# Side-chain swaps in an antibody against a bacterial proteophosphoglycan

The target was a bacterial proteophosphoglycan, possibly a single domain of the full protein. Its binding site consisted mostly of loops, flanked by a few strand residues, and mixed nonpolar side chains with charged ones.

Target sequence: MADRRRGTGPTGGSERPPPKGCINSGDLAIHIDRNGTWYHDGSPIRRKELVCVFASALSADREDRLRLVTPAEMGRFRVEDAPFIAVELIATELGRDQVSSFRIDVDEIVTSDPFHPIHVAMWPPTDESVPYVTVRPRIGARIARSVYYELVRRGVEETHGNKKVCGAWSAGTFFPIGRIT

Starting antibody Fv: VH: DVQLQESGPSLVKPSQTLSLTCSVTGDSVTRDVWSWIRKFPGNRLEYMGYVNYEGTTQYNPSLKSRISITRDTSKNQYYLDLNSVTTEDTATYYCANGPFHYWGQGTLVTVSA VL: DIVLTQSPATLSVTPGNSVSLSCRASQSVSNLLHWYQQKSHESPRLLIKAANTRASGIPSRFSGSGSGTDFTLSINSVETEDFGMYFCQQLFNDHFTFGGGTKLEIK

The two are predicted to dock like this:
């Protein structure tokens, strides 16, 4: 796993001032657990429509911390792993022509391509390898285990350089992935 | 929020290298995938290639022997170099982010003796 | 390589009328097709993502349909600011090929 620089380059400018009347609340009382459940003040938000509205206003700050920015309020979230979970794989075609799309738990569909890569990263608390798909710049979805197993079953071995790599094609791009042990 | 601006020469002689700069403001060049696209006279658009989050590039096969896309994270810029140009490379050149939501204004480059 | 054929090449319309623009792919591109508008002296603007999803800020008079090889951009009640070029682009592979464009002009 290569060390990825986080917001260390020049930003090309400072953060924009908030909209007029927008209150910066600092850390919001919102928390997203590892299963993708959203909480406000410790109580789960059960209305999916409300979660979807919050999800549409997500962005990442310069240090990759998630935040909500609306005309009235801005603030940061606590997120245990990723703000979204990919809960369904929708794959068409085979081999190099395969197109792999994911439904995330707010019903957005993301097709993996060079702009929405699949990648595997270490989850520090358990040191397990965890697969992710990019939904928006610096905002990802953890791929649910059953969905990942399905993706791996559709995977192939390719030679890149002088090494064999297991991965899956999507939209003309090869994404390295692991195998079910 | 994100703004892109192309800069570079408007006139290049045949056989020279066309070099363009895209300046990015409002986001870090390391936080997205960044592309070059060109529009020929007659309104034909051609995707040229990109540089991704990690600095790895992918190029249109028709240009692969002549094109180079690089970036400078300290200046928050990325670049296009197109070698051995001919008059057929006369076009308006655009920089854009990977999902194509943000585009620069475009810069016309004429290749002429 | 995937070829996208747009028709008609030029479409003349009186403001207030509705139009449909066609994009045909030489092979299936699933639903991975975008539509762009480009006005004179401006950059392309993304209108429709993935065949049928409007991009942020795009008026509801624009809509897209189709999948596989045949795609349509519809503009209901054309406004004067809608005149210009329209392009389709496939995202099925990393060549990201564009169509030749349709010019929408005032009748």
């Amino acid at each position: 796993m290569a060390d990825r620089r986080r917001g260390t380059g020049p930003t090309g400018g400072s953060e924009r001032p908030p909209p007029k009347g927008c209150i910066n609340s600092g850390d919001l009382a919102i928390h997203i657990d590892r299963n993708g459940t959203w909480y406000h003040d410790g109580s789960p938000i059960r209305r999916k429509e409300l979660v979807c509205v919050f999800a549409s206003a997500l962005s990442a700050d310069r240090e990759d911390r998630l935040r909500l920015v609306t005309p009235a309020e801005m603030g940061r979230f606590r997120v245990e792993d990723a703000p979204f979970i990919a809960v369904e794989l929708i794959a068409t075609e085979l081999g190099r022509d395969q197109v792999s799309s994911f439904r995330i738990d707010v019903d957005e569909i993301v097709t993996s391509d060079p702009f929405h890569p699949i990648h595997v990263a270490m989850w520090p608390p358990t040191d397990e390898s965890v697969p992710y798909v990019t939904v928006r710049p610096r905002i990802g979805a953890r791929i649910a285990r059953s969905v990942y197993y399905e993706l791996v079953r559709r995977g192939v071995e390719e030679t890149h350089g002088n090494k064999k790599v297991c991965g899956a094609w999507s939209a003309g791009t090869f994404f390295p992935i692991g195998r079910i042990t | 929020d994100v703004q892109l601006q192309e800069s570079g020469p408007s006139l290049v002689k045949p056989s020279q290298t066309l070099s363009l700069t895209c300046s990015v403001t409002g986001d870090s060049v390391t936080r997205d995938v960044w592309s070059w696209i060109r529009k020929f006279p007659g309104n034909r658009l051609e995707y040229m290639g990109y540089v991704n989050y990690e600095g790895t590039t992918q190029y249109n096969p028709s240009l692969k022997s002549r094109i180079s896309i690089t970036r400078d994270t300290s200046k928050n810029q990325y670049y296009l170099d197109l070698n051995s140009v001919t008059t057929e490379d006369t076009a308006t050149y655009y920089c854009a982010n990977g999902p194509f939501h943000y585009w620069g204004q475009g810069t016309l480059v004429t290749v002429s003796a | 390589d995937i070829v996208l054929t747009q028709s008609p090449a030029t479409l003349s319309v009186t403001p207030g009328n509705s139009v449909s623009l066609s994009c045909r792919a030489s092979q299936s591109v699933s639903n991975l097709l975008h539509w762009y508008q480009q006005k004179s002296h401006e950059s392309p603007r993304l209108l429709i993502k993935a065949a049928n999803t409007r991009a942020s800020g795009i008026p509801s008079r624009f809509s897209g349909s189709g999948s596989g090889t045949d795609f349509t951009l519809s503009i209901n009640s054309v406004e004067t600011e809608d005149f210009g070029m329209y392009f389709c682009q496939q995202l099925f592979n990393d060549h990201f090929t564009f169509g030749g464009g349709t010019k929408l002009e005032i009748k």

All structures and effects on binding came from computation, not experiment. Numbering is sequential along each chain; antibody residues are marked VH or VL, and unmarked residues belong to the target.

In the starting model, VH Val33, VH Pro99, VH Phe100 and VL Phe96 surrounded Phe115. VH Tyr50 rested on Pro114, while VH Tyr53 lay against Pro117 and hydrogen-bonded to the Phe115 backbone. To the sides, VH Arg31 paired with Asp64, and VL Leu32 and VL Phe92 met Val99. Each variant was built on, and compared with, the best design so far.

## Tyrosine in place of VH Val33

Tyrosine at VH position 33 had a negative predicted effect. The valine, in CDR-H1, had packed against Phe115, whereas the variant could not be placed reliably. A bulky ring may have crowded this closely surrounded spot.

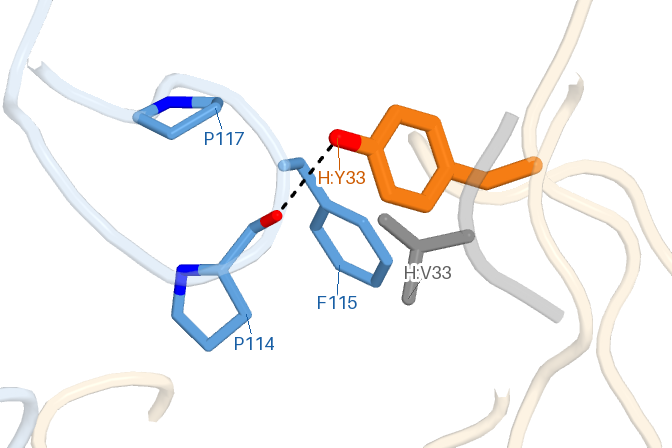
Tyrosine in place of VH Val33 near Pro114, Phe115 and Pro117, with the old side chain gray, the new one orange and the target blue. The close-ups each come from a single predicted structure, whose polar contacts are dashed; the text counts only contacts that most of the models share.

## Methionine in place of VL Leu32, glutamate in place of VL Leu91

The predicted effect of this pair was negative. VL Leu32 had contacted Val99 and Thr111, and VL Leu91 had grazed Phe115 and Ala171. No dependable pose emerged. A charge beside nonpolar groups could have been costly, but glutamate was not tested alone.

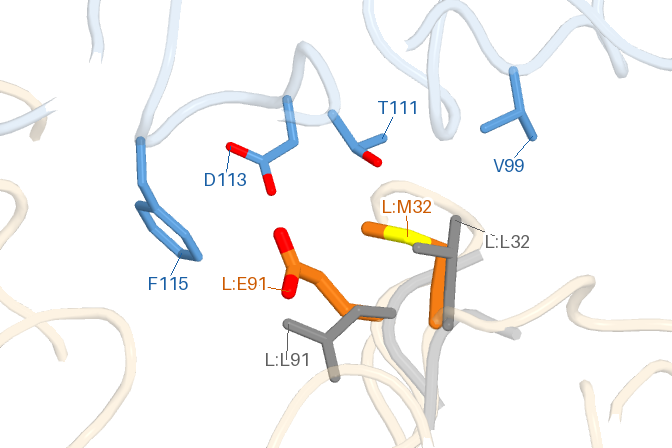
Methionine and glutamate at VL positions 32 and 91, overlaid on the earlier pose near Val99, Thr111 and Phe115.

## Isoleucine in place of VL Leu32 and VL Leu91

Two isoleucines also gave a negative prediction, with an uncertain binding mode. Isoleucine is as hydrophobic as leucine but branches nearer the backbone, so shape may have mattered at either position.

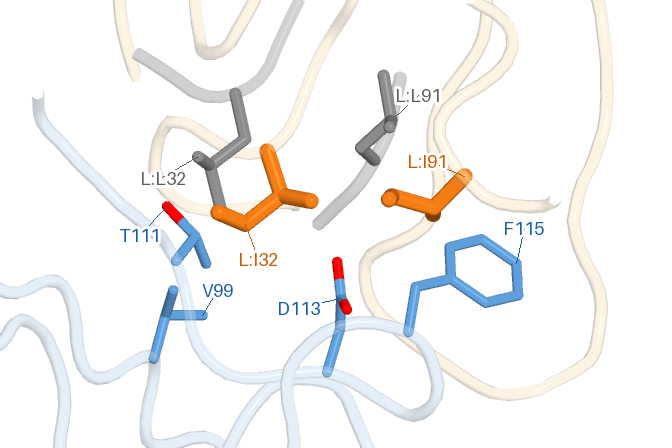
Isoleucines at VL positions 32 and 91 near Val99, Thr111 and Phe115.

## Glutamine in place of VH Ser28, glutamate in place of VL Leu32

Together these swaps had a negative predicted effect. The serine had lacked a steady contact, and the variant's position was unresolved. Glutamate may have suited the leucine's partners, Val99 and Thr111, poorly, though either swap could have been responsible.

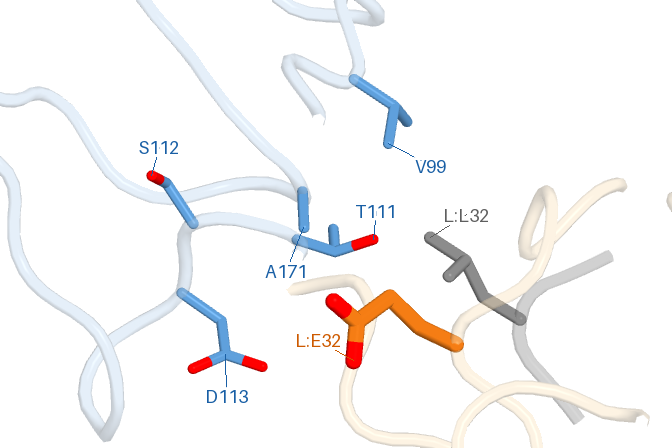
Glutamate in place of VL Leu32 near Val99, Thr111 and Asp113.

## Tyrosine in place of VH Pro99

For this CDR-H3 swap, the predicted effect was negative. Proline had lain against Phe115, and no trustworthy arrangement replaced that contact. Tyrosine added bulk and removed a backbone restraint, either of which might have disturbed the loop.

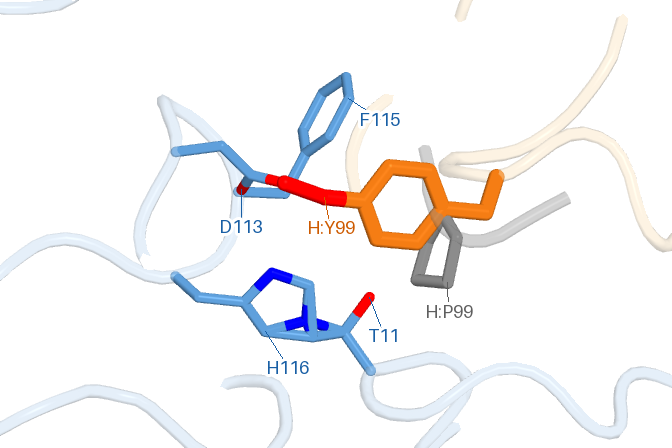
Tyrosine in place of VH Pro99 near Asp113, Phe115 and His116.

## Serine in place of VH Glu54

Serine here in CDR-H2 was negative in its predicted effect and left the pose in doubt. The glutamate had only brushed Arg4, but attraction between their opposite charges may still have helped.

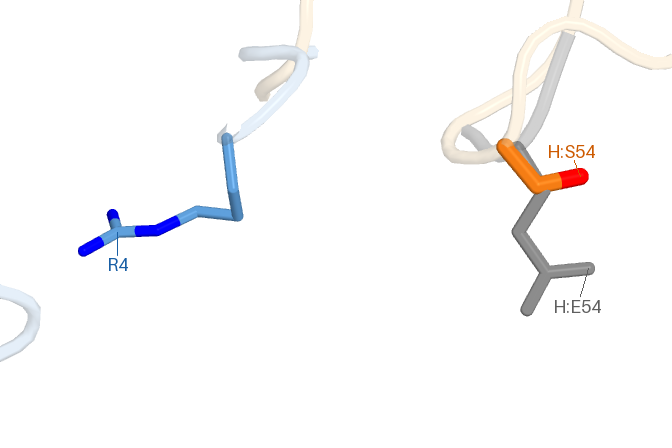
Serine in place of VH Glu54 near Arg4.

## Tyrosine in place of VH Asp27

A negative effect was predicted for this CDR-H1 tyrosine, and the complex was poorly defined. The aspartate had held no steady contact, so the interface offered no explanation.

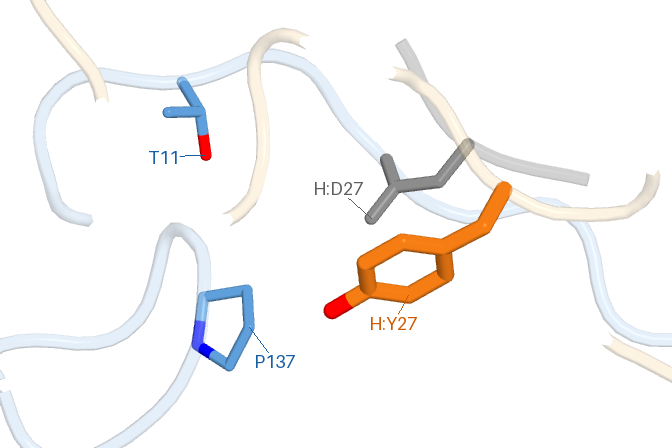
Tyrosine in place of VH Asp27 near Thr11 and Pro137.

## Aspartate in place of VH Thr30, glycine in place of VL Asn93

The predicted effect of these swaps was positive, and the variant became the best design so far. Neither residue at VH position 30 engaged the target steadily. In CDR-L3, asparagine had skimmed Ala171 and Gly172, whereas glycine formed a backbone-to-backbone hydrogen bond with Ala171.

As the pose shifted, VL Leu32 traded Thr111 for Ala171, and VL Phe92 left Val99 for Ala171 and Gly172. Glycine's small size and flexibility plausibly let the backbones meet, although its contribution was not isolated.

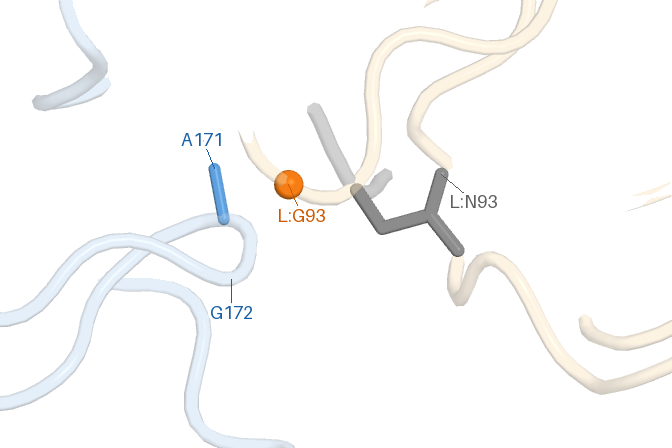
Glycine in place of VL Asn93 beside Ala171 and Gly172.

## Glutamate in place of VL Phe92, leucine in place of VL Phe96

This pair had a strongly negative predicted effect. VL Phe92 had covered Asp97, Ala171 and Gly172, and VL Phe96 had met Phe115. Without those rings, no convincing pose was found. Lost aromatic packing or repulsion between glutamate and Asp97 could have contributed.

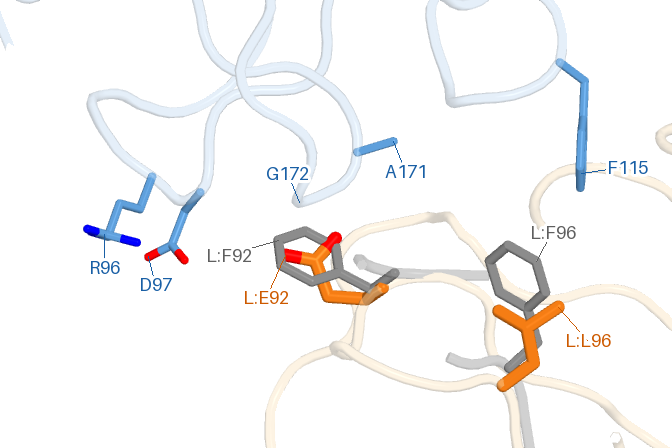
Glutamate and leucine at VL positions 92 and 96, overlaid on the earlier pose near Asp97, Phe115 and Ala171.

## Serine in place of VH Arg31, asparagine in place of VH Pro99

The prediction for these two swaps was sharply negative, with no settled placement. Arginine had formed a salt bridge with Asp64 and packed against Arg138 despite their like charges, while proline had contacted Phe115. Small polar replacements may have provided too little packing at either spot.

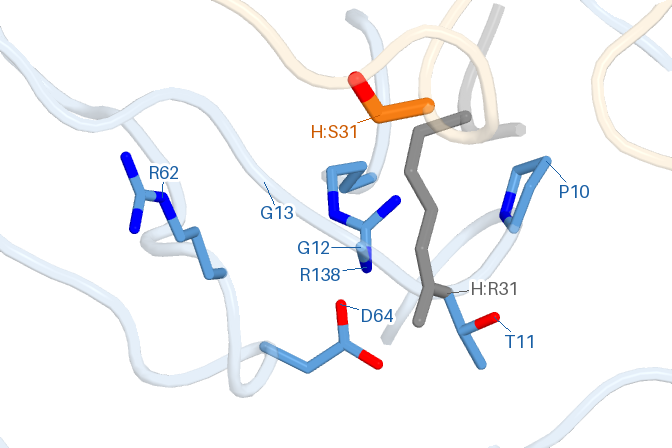
Serine in place of VH Arg31 near Arg62, Asp64 and Arg138.

## Serine in place of VH Arg31, arginine in place of VL Asp94

With this combination the predicted effect was negative, though less severely, and the pose was again uncertain. VL Asp94 had no steady partner. Serine was perhaps too short to reach Arg138 or Asp64, but the new arginine's influence could not be separated.

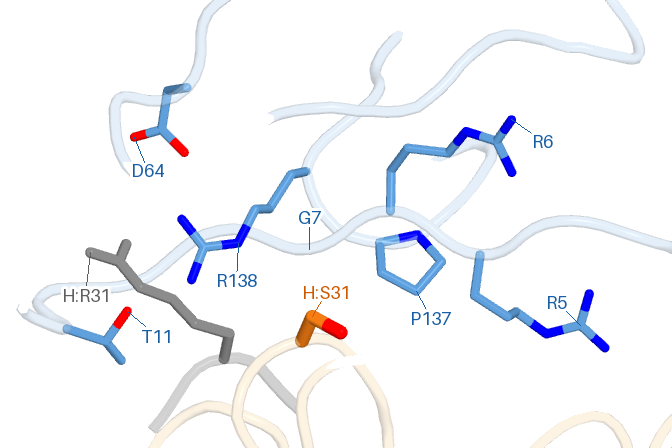
Serine in place of VH Arg31 near Asp64, Pro137 and Arg138.

## Arginine in place of VH Asp27, leucine in place of VH Ser28

These neighboring swaps were roughly neutral in the prediction and were not kept. Arginine, like the aspartate, only grazed Ser14 and Pro137. In a shifted pose, leucine packed against Gly13 and Arg62, where serine had made only glancing contacts around Gly13. The extra packing brought no evident net gain.

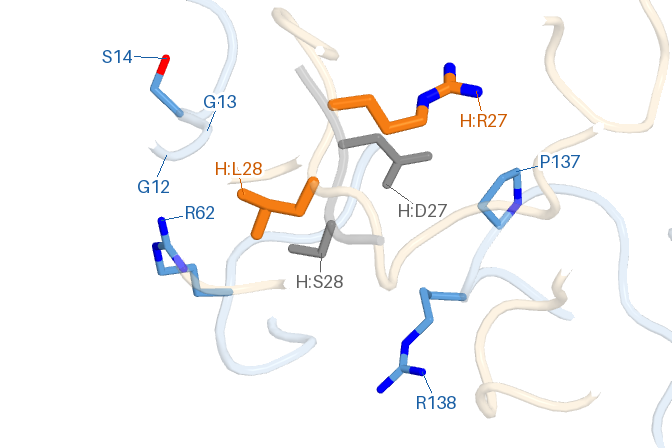
Arginine and leucine at VH positions 27 and 28 near Gly13, Ser14, Arg62 and Pro137.

## Leucine in place of VH Gly26, lysine in place of VH Glu54

The predicted effect was negative for this pair, and the binding mode was unclear. Glycine had scarcely reached Ser14, and glutamate now had no steady contact. Reduced loop flexibility or a positive charge near Arg4 might have been responsible.

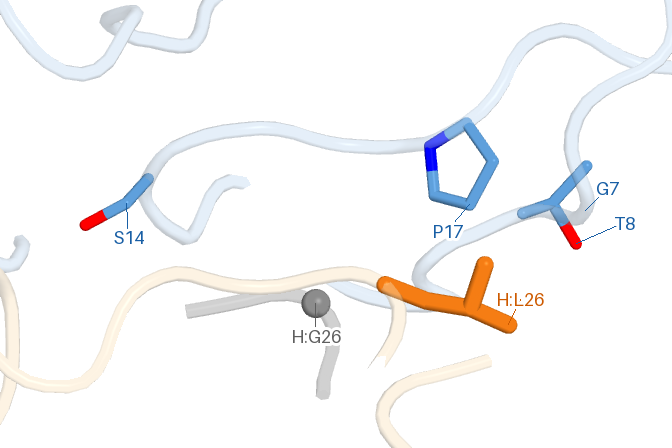
Leucine in place of VH Gly26 near Ser14 and Pro17.

## Glutamine in place of VH Arg31

Glutamine had an essentially neutral predicted effect, so arginine stayed. The Asp64 salt bridge disappeared, but glutamine kept the packing against Arg138 and hydrogen-bonded to it. That bond, with relief from like-charge repulsion, probably offset the loss.

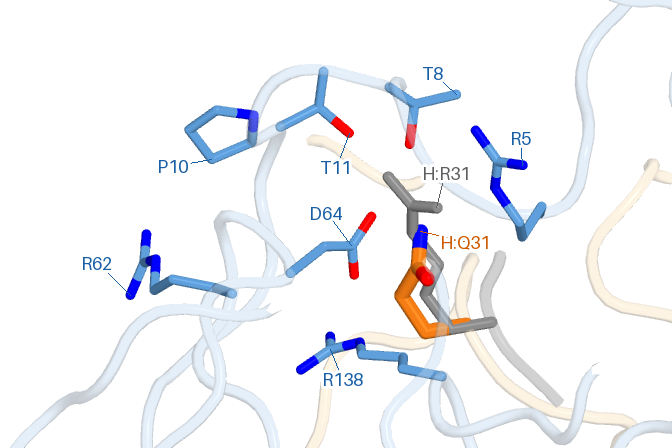
Glutamine in place of VH Arg31 near Asp64 and Arg138.

## Methionine in place of VL Phe96

This single swap produced a large negative predicted effect and no reliable pose. Phenylalanine had packed against Phe115, and a flexible hydrophobic chain apparently could not substitute for its flat ring. The earlier variant with leucine here was consistent with that reading.

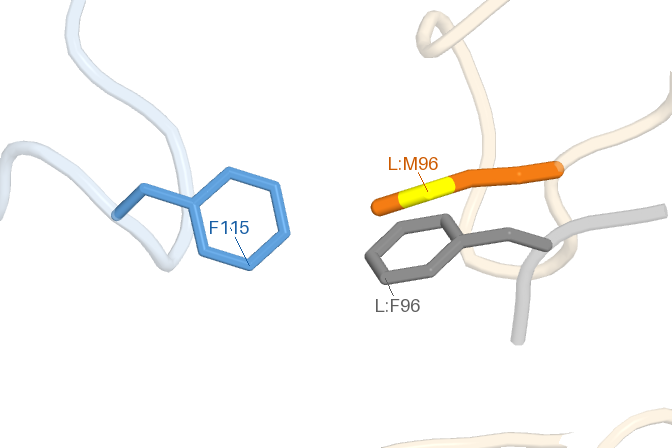
Methionine in place of VL Phe96 near Phe115.

## Tryptophan in place of VL Phe92

Tryptophan had a positive predicted effect and was carried forward. It retained the contacts with Asp97, Ala171 and Gly172 and added Val99, which VL Leu32 released as the pose shifted. The broader ring seemed better able to span these separate stretches of the target.

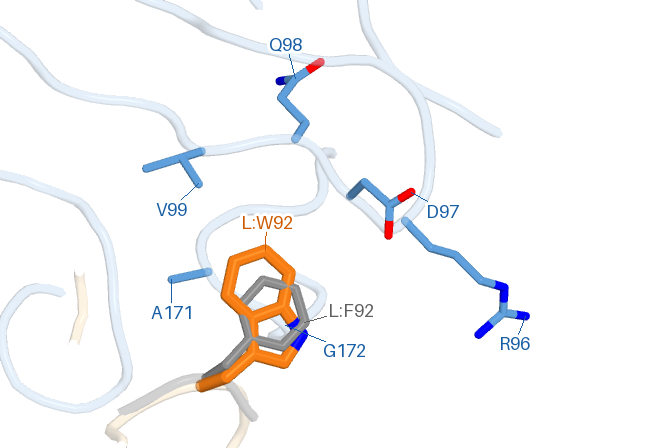
Tryptophan in place of VL Phe92 among Asp97, Val99, Ala171 and Gly172.

## Methionine in place of VL Leu32, glutamine in place of VL Asp94

For this pair the predicted effect was positive, and both swaps were kept. Methionine preserved leucine's contact with Ala171 and also reached Asp113. Glutamine lightly touched Pro114 and Thr173, where aspartate had lacked a steady partner. Elsewhere, VH Glu54 packed against Arg4, and backbone hydrogen bonds joined VH Asp27 to Ser14 and VL Gly93 to Thr173.

Methionine's reach or the removal of a charge may have helped. Methionine had also appeared in an unfavorable variant, so any benefit possibly depended on its neighbors.

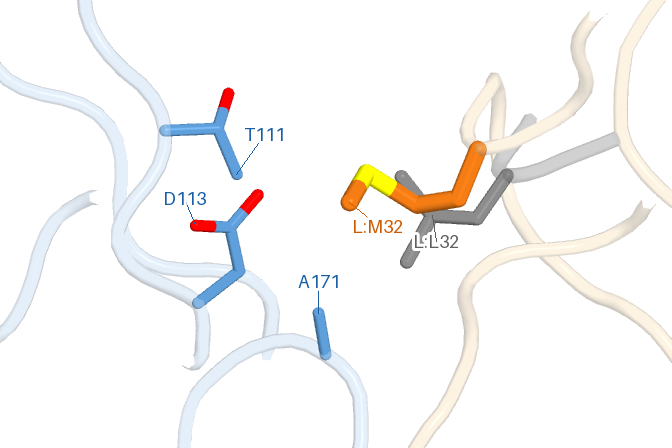
Methionine in place of VL Leu32 near Thr111, Asp113 and Ala171.

## The combined swaps

The best design overall carried VH Asp30 and VL Met32, Trp92, Gly93 and Gln94. Its predicted improvement over the start was large, and its interface was modelled with moderate confidence.

Final sequence: VH: DVQLQESGPSLVKPSQTLSLTCSVTGDSVDRDVWSWIRKFPGNRLEYMGYVNYEGTTQYNPSLKSRISITRDTSKNQYYLDLNSVTTEDTATYYCANGPFHYWGQGTLVTVSA VL: DIVLTQSPATLSVTPGNSVSLSCRASQSVSNMLHWYQQKSHESPRLLIKAANTRASGIPSRFSGSGSGTDFTLSINSVETEDFGMYFCQQLWGQHFTFGGGTKLEIK

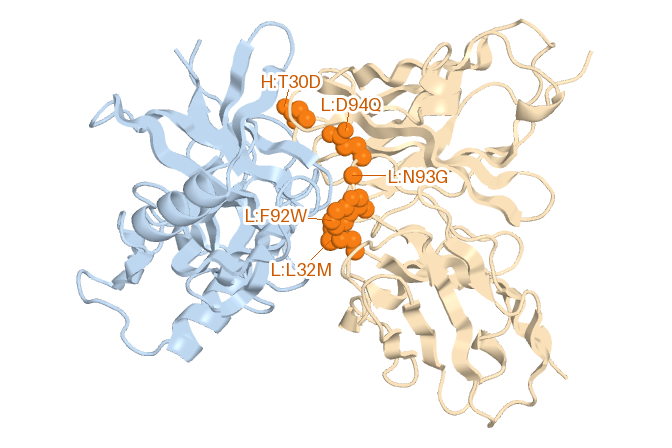
The final complex, with the target pale blue, the antibody pale orange and the changed side chains as orange spheres.

## What the predictions favored

The predictions favored close nonpolar packing around Pro114 and Phe115, supplied by VH Val33, Tyr50, Tyr53 and Phe100 and by VL Leu91 and Phe96. Beside this core, they favored a broad aromatic ring at VL position 92 and, as parts of paired swaps, glycine at VL 93, methionine at VL 32 and glutamine at VL 94. VH position 31 accepted a long polar side chain, arginine or glutamine. VH 54 did best as glutamate, which formed a salt bridge with Arg4 in the final model.

Changes to avoid were losing the ring at VL 96, replacing VH Pro99, and putting tyrosine at VH 27 or 33. Serine at VH 31 and glutamate at VL 32, 91 or 92 were also disfavored, although each was seen only alongside another swap.